# Side-chain substitutions in a minibinder against ribosomal protein uS4

The target is the bacterial small ribosomal subunit protein uS4, in a sequence that may cover only one domain: MALGEKQKLKFIYGVLEKQFRGYYHEAGRRRGITGDIMLQLLETRLDNVCYRLGFGNTRQAARQLVNHGHVLVNGKKVDIASYQVRSGDTIQIGSRASSQQLGLRMLDLTQSVPLQDWLTLDREKMEGTVARLPETEDLDSPVNLQLIVELYSR

The starting design is a 63-residue minibinder: QSEWTEEELRVAFEGALDVIERALSGDDDDDDDPFDVPEDDDDAEIDIQEALAILEEFLRQLQ

Modelled complex:
């Protein structure tokens, strides 16, 4: 059912209705397949990128890491979980002792998780780089995106 | 047809609890809006209703 697919995607990424609807509308403005673009926008959230880099062992842990100010983007603190990363962005754990301890623990817990091809990670520096934005081929949708697009098009 | 794997349902259950907690506290840590999305008064109700539906599905799976 289309509603079940929407709920699944929203709660996997931890995104509420206002922002999720925003991703639908922005994806519709862009050229391309709306569902694929929605997934790309969800994947480029700072909290999700931190999760993919292994800075949090769940997306919820990664969101808390960001919200509590433990993450720097290009050397500047960014505490907005929904921040949209760009190609070339450097994402690192901050220098405070509490941030470093969290980062060391999380990277140890996630050391066996494979890294996505569009990201790079320097574990010693606790520093990742968005080498490029993800393409459709990089992403494996957990849901039927077309059903979600149809739900919103009514 | 979407069947929930056990892991997917567990993740969604935890997310649903988080949504309810954020809605009850009034804390909005997702308030950055780079696309200037209009506020809709029904958004919070939609989020809570959808979270409750996930919790119901989790409970059905436990029997």
């Amino acid at each position: 059912m289309a509603l079940g697919e929407k709920q699944k995607l929203k709660f996997i990424y931890g995104v509420l209705e206002k922002q999720f609807r925003g991703y639908y509308h922005e994806a519709g403005r862009r050229r391309g397949i709306t569902g694929d673009i929605m997934l790309q926008l969800l994947e480029t959230r700072l909290d999700n990128v931190c999760y993919r880099l292994g800075f949090g062992n769940t997306r919820q842990a990664a969101r808390q890491l960001v919200n509590h100010g433990h993450v720097l983007v290009n050397g500047k603190k960014v505490d907005i979980a929904s921040y949209q990363v760009r190609s070339g962005d450097t994402i690192q754990i901050g220098s405070r002792a509490s941030s470093q301890q969290l980062g060391l623990r999380m990277l140890d817990l996630t050391q066996s998780v494979p890294l996505q091809d569009w990201l790079t990670l320097d574990r010693e520096k606790m520093e990742g780089t968005v080498a490029r934005l993800p393409e459709t081929e990089d992403l494996d949708s957990p849901v039927n995106l077309q059903l979600i697009v149809e739900l919103y098009s009514r | 047809q979407s069947e929930w794997t056990e892991e997917e349902l567990r993740v969604a259950f935890e997310g649903a609890l988080d949504v309810i907690e954020r809605a009850l506290s009034g804390d909005d840590d997702d308030d950055d809006d780079p696309f200037d999305v209009p506020e809709d008064d029904d958004d919070a109700e939609i989020d809570i209703q959808e979270a409750l539906a996930i919790l119901e599905e989790f409970l059905r799976q436990l029997q």

The site is mostly helical and rich in positive charge, with exposed hydrophobic residues such as the target's Phe11, Ile12 and Leu16. The binder meets it with two helices joined by a long acidic loop, which runs past the target's Lys18, Arg21 and Tyr23. Below, target residues are always identified as such, and all others belong to the binder. Every structure and outcome comes from computational prediction and assessment of the interface, with nothing measured.

## Trial 1: Asp33 to Asn, Asp47 to Glu, Glu50 to Phe

With these substitutions, the design is predicted to bind more weakly than the start, which remains the running best. It cannot be placed reliably on the target, so its contacts are unknown. Loop residue Asp33 originally forms a salt bridge with target Lys18, while Asp47 and Glu50 in the second helix share target Lys10. Removing two of these charges may be costly on so basic a surface.

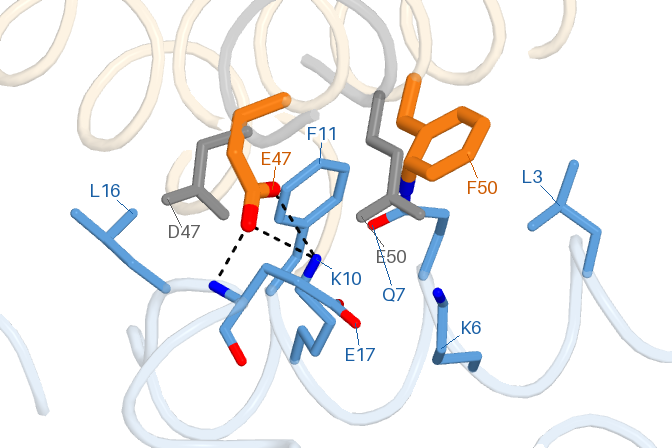
Asp47 to Glu and Glu50 to Phe near target Lys6, Lys10, Phe11 and Glu17, with old side chains gray, new ones orange and target residues blue. Each close-up shows one of several predicted models, with close polar atoms joined by dashes; the text follows the consensus of the predictions, so the two can differ.

## Trial 2: Gly15 to Asn, Ile54 to Val

This pair is expected to help and is carried forward. Gly15, in the first helix, only grazes the target, whereas Asn15 hydrogen-bonds to the backbone of target Phe11 and Ile12 and rests against target Gly14. Val54, in the second helix, keeps isoleucine's contact with target Phe11. The new hydrogen bonds are a plausible source of the gain, although neither substitution is tried alone.

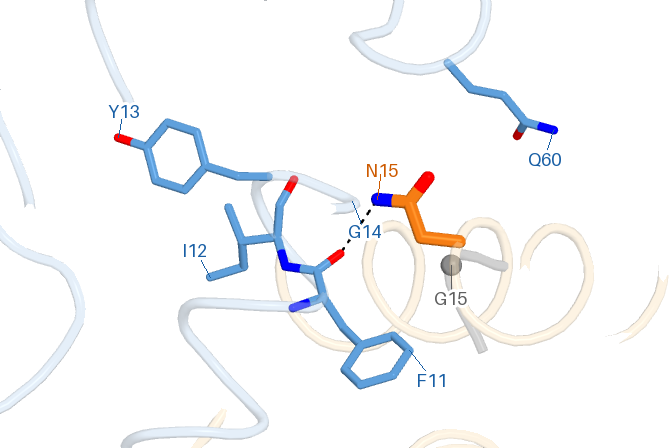
Gly15 to Asn beside target Phe11, Ile12 and Gly14.

## Trial 3: Asp41 to Pro, Asp42 to Gly, Ile46 to Glu

The result is a poorer predicted binder than the running best and is set aside. Loop positions 41 and 42 have no lasting target contact before or after. Ile46, in the second helix, lies against target Glu17, and a glutamate there gains a salt bridge to target Lys6 while bringing like charges together. That repulsion, or an altered loop shape, may explain the loss.

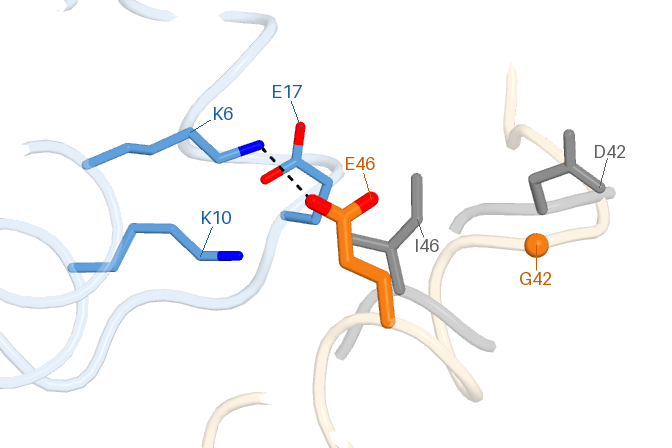
Ile46 to Glu and Asp42 to Gly, with target Lys6, Lys10 and Glu17.

## Trial 4: Val11 to Ile, Arg22 to Lys, Glu50 to Leu

These substitutions are expected to hurt and are dropped. In the first helix, Ile11 touches target Ile12 as valine does, but Lys22 loses arginine's hold on target Leu16 and Arg63. Leu50 fits against target Leu3, Gln7, Lys10 and Phe11, yet gives up the salt bridges to target Lys6 and Lys10. The added hydrophobic contact apparently fails to repay these losses.

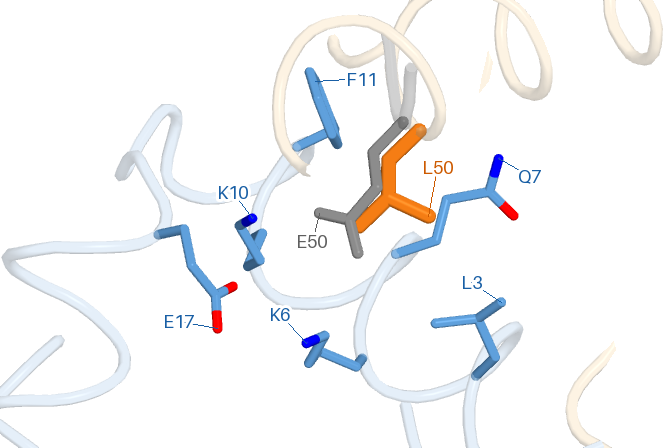
Glu50 to Leu among target Leu3, Lys6, Gln7, Lys10 and Phe11.

## Trial 5: Glu8 to Arg, Arg22 to Gln, Glu39 to Arg

Predicted binding is weaker, so the running best stands. Arg8, in the first helix, reaches target Pro142 but forfeits glutamate's salt bridge to target Lys8. In the loop, Arg39 turns an attraction to target Lys18 into a meeting of positive charges. Gln22 loses steady contact, as lysine did, suggesting that arginine's long, flat-ended side chain suits this position.

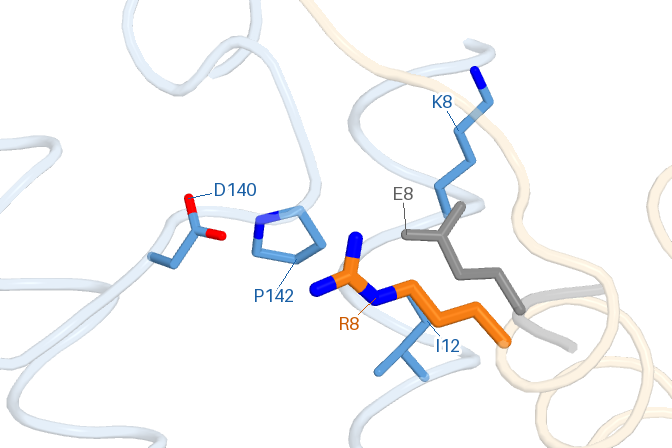
Glu8 to Arg near target Lys8, Ile12 and Pro142.

## Trial 6: Glu39 to Gln, Asp43 to Asn, Glu50 to Arg

This variant is predicted to bind far more weakly and is discarded. No dependable complex emerges. The original acids pair with target Lys18, Arg21, and Lys6 and Lys10, respectively. Neutralizing two and reversing the third probably removes much of the electrostatic attraction.

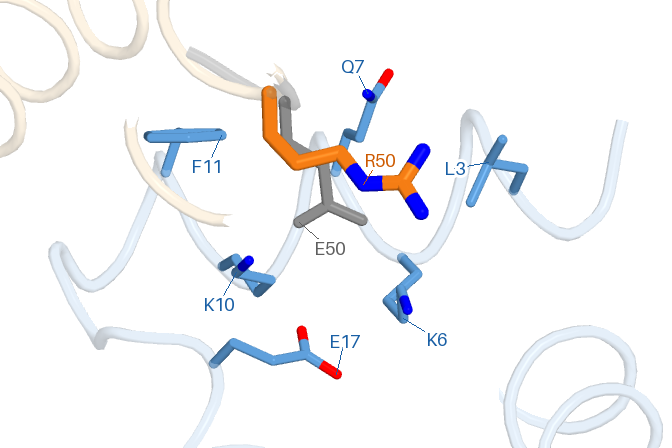
Glu50 to Arg, with target Lys6, Lys10, Phe11 and Glu17.

## Trial 7: Val19 to Ile, Asp29 to Pro

Predicted binding is about the same, and the pair is not retained. Ile19, in the first helix, preserves valine's contacts with target Phe11 and Leu16 and extends to target Gly14. Loop position 29 is peripheral, brushing target Asn67 as aspartate and target Ile80 as proline.

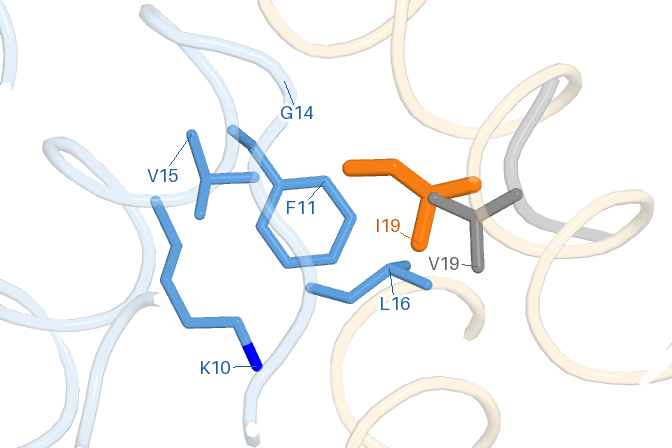
Val19 to Ile against target Phe11, Gly14 and Leu16.

## Trial 8: Glu50 to Lys, Val54 to Leu

A much poorer predicted binder results, and the running best is unchanged. The binding arrangement is too uncertain to read. Lys50 would put positive charge where glutamate engages target Lys6 and Lys10, a likely liability, though the larger Leu54 might also fit poorly against target Phe11.

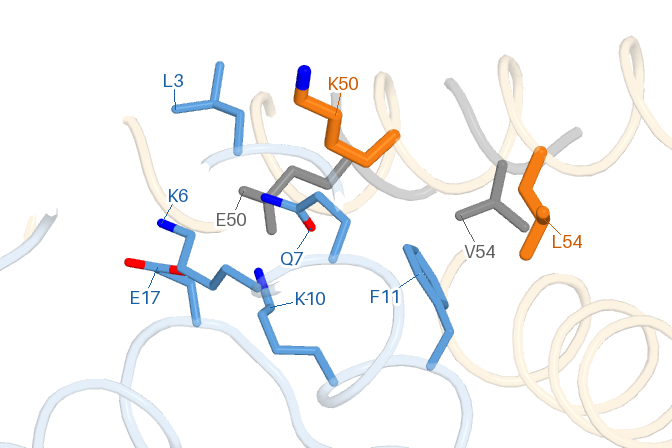
Glu50 to Lys and Val54 to Leu near target Lys6, Lys10 and Phe11.

## Trial 9: Phe13 to Lys, Asp18 to Ser, Val19 to Ile

The design is predicted to bind more tightly and becomes the running best. All three positions lie in the first helix. Ile19 again adds contact with target Gly14, Ser18 stays at the fringe near target Gln60 much as aspartate does, and position 13 has no steady partner in either form. Since Ile19 brought no net gain in trial 7, these contacts do not readily explain the improvement.

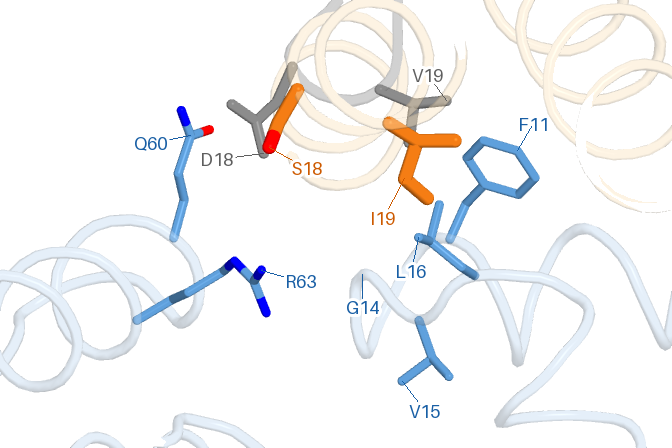
Val19 to Ile and Asp18 to Ser, with target Phe11, Gly14, Leu16 and Gln60.

## Trial 10: Asp33 to Tyr, Val37 to Lys, Glu39 to Asp

These loop substitutions are expected to hurt and are not kept. Tyr33 lies against target Gln19 and Tyr23 and hydrogen-bonds to their backbone, but both Asp33 and Glu39 had salt bridges to target Lys18 that now disappear. The shorter Asp39 makes no steady contact, and Lys37 loses valine's contact with target Gly22. Exchanging two acidic partners of target Lys18 for a neighbouring positive charge is a plausible cause.

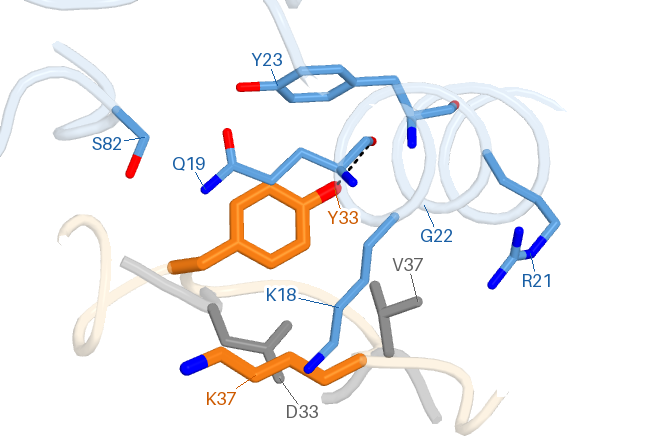
Asp33 to Tyr and Val37 to Lys beside target Lys18, Gln19, Gly22 and Tyr23.

## Trial 11: Asn15 to Asp, Asp47 to Glu

Binding is predicted to be far weaker, and both substitutions are dropped. Asp15 leaves the backbone of target Phe11 and Ile12 for target Thr58 and Gln60. Unlike asparagine, a charged aspartate side chain cannot donate hydrogen bonds, which may explain the move. Glu47 retains aspartate's interactions with target Lys10, Leu16 and Glu17, so position 15 shows the clearer damage, but a cost from the longer acid is not excluded.

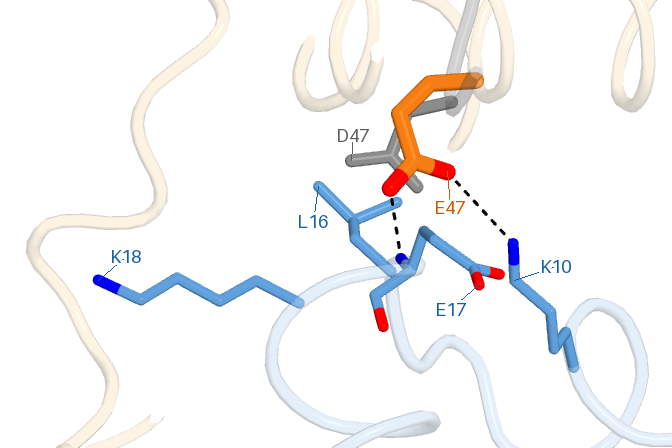
Asp47 to Glu near target Lys10, Leu16 and Glu17.

## Trial 12: Ser2 to Val, Phe35 to Trp

This combination gives a better predicted binder and is adopted as the running best. Near the N-terminus, Val2 trades serine's hydrogen bonds to target Glu5 and Lys8 for nonpolar contact with them. In the loop, Trp35 covers target Tyr23 and Glu26 as phenylalanine does, and its larger ring also reaches target Leu41. Either change could contribute by burying more surface.

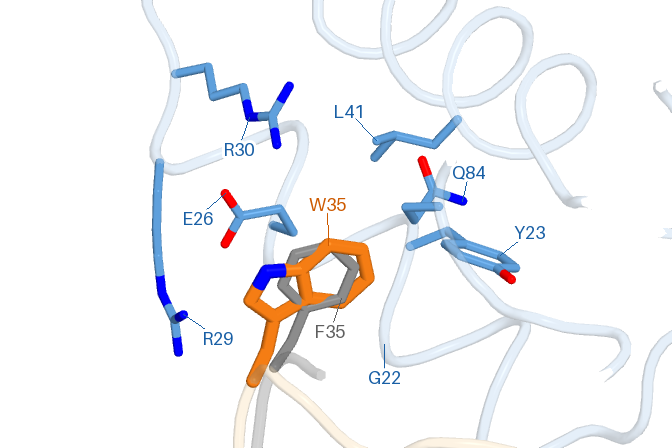
Phe35 to Trp against target Tyr23, Glu26 and Leu41.

## Trial 13: Val2 to Lys, Asp32 to Leu

The pair is expected to hurt greatly and is left behind. Lys2 loses valine's contacts with target Gly4 and Glu5 and only skims the like-charged target Lys8. In the loop, Leu32 meets target Ile80, but its backbone no longer hydrogen-bonds to target Ser82. Both substitutions also make the binder less negative, which may suit this site poorly.

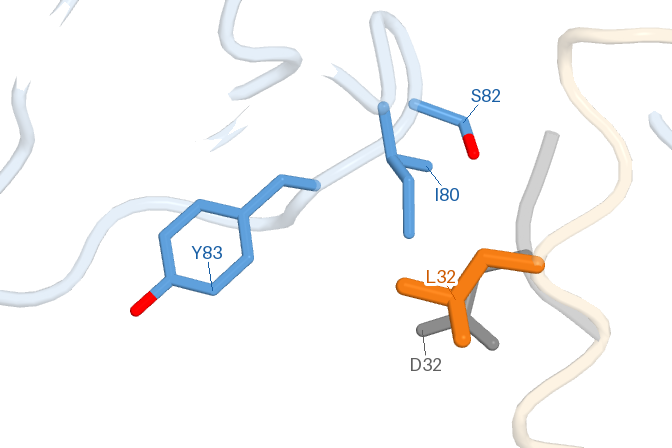
Asp32 to Leu beside target Ile80, Ser82 and Tyr83.

## Trial 14: Trp35 to Leu, Asp36 to Ala

This variant is predicted to bind about as well as the running best, which stays in place. Leu35 keeps contact with target Tyr23 and Glu26 and exchanges target Leu41 for target Gln84. Position 36 has no steady partner either way. The salt bridges from Asp33 and Glu39 to target Lys18 also vanish without a net penalty, so they are not indispensable in every setting.

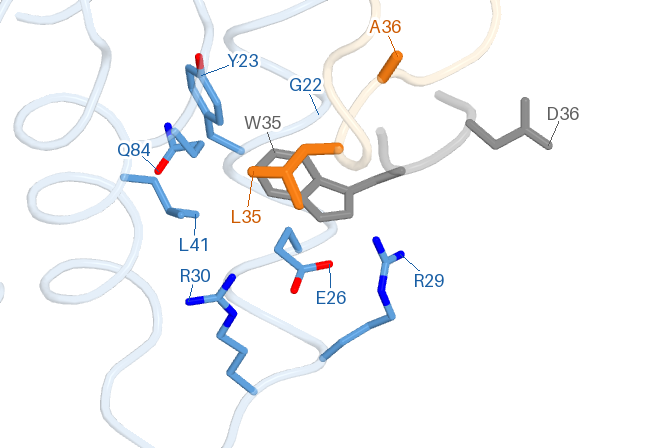
Trp35 to Leu and Asp36 to Ala, with target Tyr23, Glu26, Leu41 and Gln84.

## Trial 15: Asp29 to Pro, Asp36 to Ala

Little change in binding is expected, and neither substitution is carried forward. Pro29 loses a marginal contact with target Ile80, while position 36 remains unengaged. Loop acids without a definite partner appear to be replaceable.

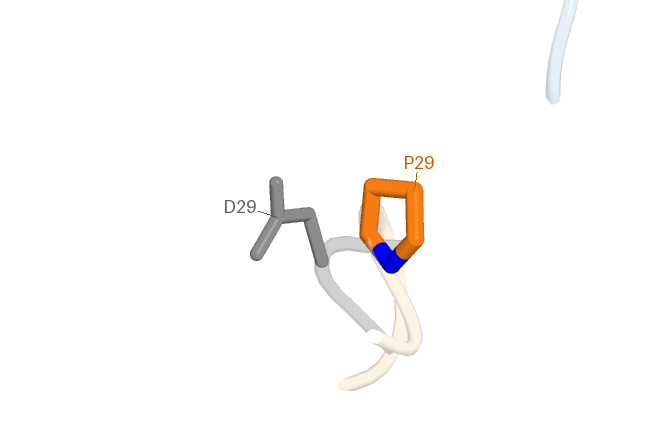
Asp29 to Pro, with no target residue close enough to be drawn.

## Trial 16: Glu39 to Ala, Ile46 to Glu

The design is predicted to bind more weakly and is set aside. Ala39 still touches target Lys18 but cannot form a salt bridge. Glu46 repeats its behaviour in trial 3, reaching target Lys6 while sitting against the negative target Glu17. Either the lost ion pair or the new repulsion could be responsible.

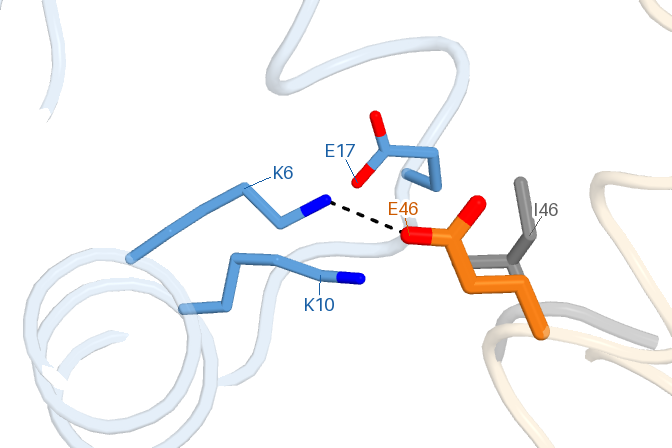
Ile46 to Glu near target Lys6, Lys10 and Glu17.

## Trial 17: Val11 to Ile, Asp40 to Glu, Leu59 to Glu

Together these are expected to help, and the variant becomes the running best. Ile11 offers a larger hydrophobic group to target Ile12, and the longer Glu40 settles against target Arg21, which aspartate hardly reaches. Glu59, in the second helix, lacks steady contact just as leucine does, though its charge may complement the basic site. Ile11 also appeared in the weaker predicted binder of trial 4, so its own contribution is uncertain.

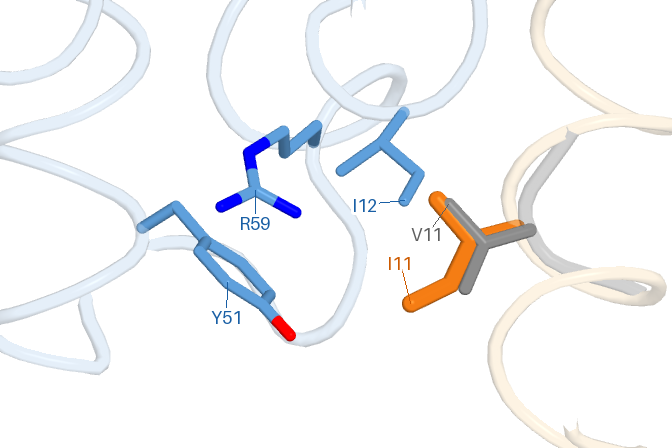
Val11 to Ile, with target Ile12, Tyr51 and Arg59.

## Trial 18: Glu8 to Gly, Ala12 to Arg, Asp47 to Glu

Far weaker binding is predicted, and the running best is retained. The model offers no trustworthy placement. Gly8 removes the salt bridge to target Lys8 and may loosen the first helix, while Arg12 puts a bulky cation where alanine meets target Phe11. Glu47 again accompanies a loss without being isolated.

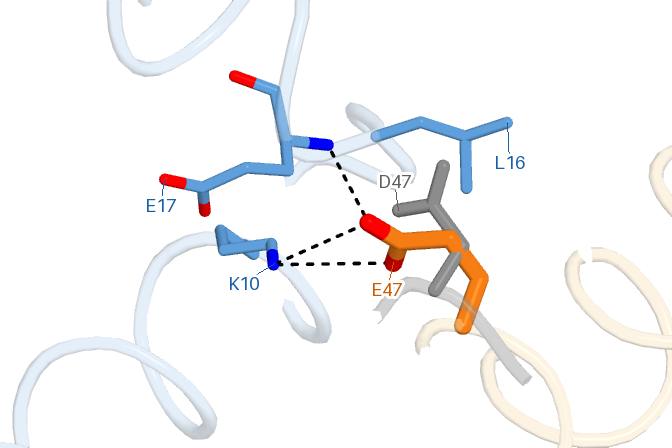
Asp47 to Glu, with target Lys10, Leu16 and Glu17.

## Trial 19: Trp35 to Leu, Ile46 to Glu

This is a far poorer predicted binder and is not adopted. Leu35 only grazes target Gly22 and Glu26, losing tryptophan's contacts with target Tyr23 and Leu41. Glu46 once more lies beside target Glu17. Because leucine was tolerated in trial 14, the loss may reflect Glu46, the changed background or their combination.

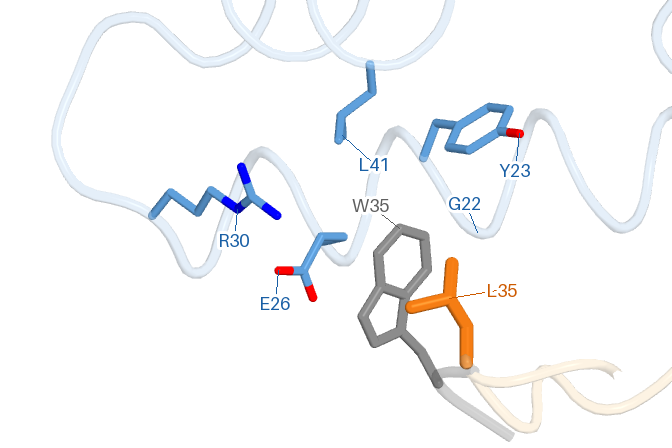
Trp35 to Leu near target Gly22, Tyr23, Glu26 and Leu41.

## The final design

The overall best is the design from trial 17, which includes the substitutions of trials 2, 9 and 12: QVEWTEEELRIAKENALSIIERALSGDDDDDDDPWDVPEEDDDAEIDIQEALAVLEEFERQLQ

Its interface is modelled with confidence, and it is predicted to bind far more tightly than the start.

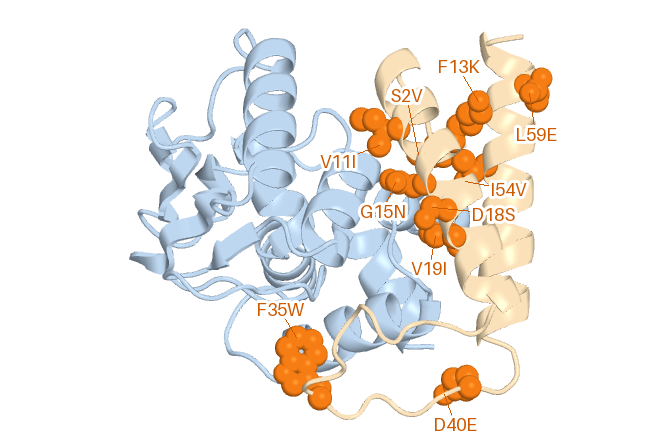
The final complex, with the target pale blue, the binder pale orange and side chains that differ from the start as orange spheres.

## What the predictions favor against uS4

The predictions favor a hydrophobic centre surrounded by well-placed acids. Ala12, Ala16, Ile19, Ala51 and Val54 gather around target Phe11 with small or branched nonpolar side chains, and Ile11 meets target Ile12. Beside them, position 15 favors an amide that can hydrogen-bond to the target backbone, and position 22 favors arginine against target Leu16. Farther out, nonpolar contact comes from Val2, Val37 and Trp35, although leucine can serve at position 35 in one setting.

The favored acids are Glu8 for target Lys8, Asp47 for target Lys10, Glu50 for target Lys6 and Lys10, and Asp43 for target Arg21. In the loop, Asp30 and Asp31 engage target Arg63 and Asp33 pairs with target Lys18. Glutamate is also preferred at position 39, although its salt bridge is absent from the final model. Positions 29 and 36 tolerate losing their charge.

The predictions argue against positive charge facing the target's lysines, any of the tried replacements for Glu50, aspartate at position 15, and glutamate at positions 46 or 47 beside target Glu17. Since every trial combines substitutions, these preferences are inferences, best supported where the same pattern recurs.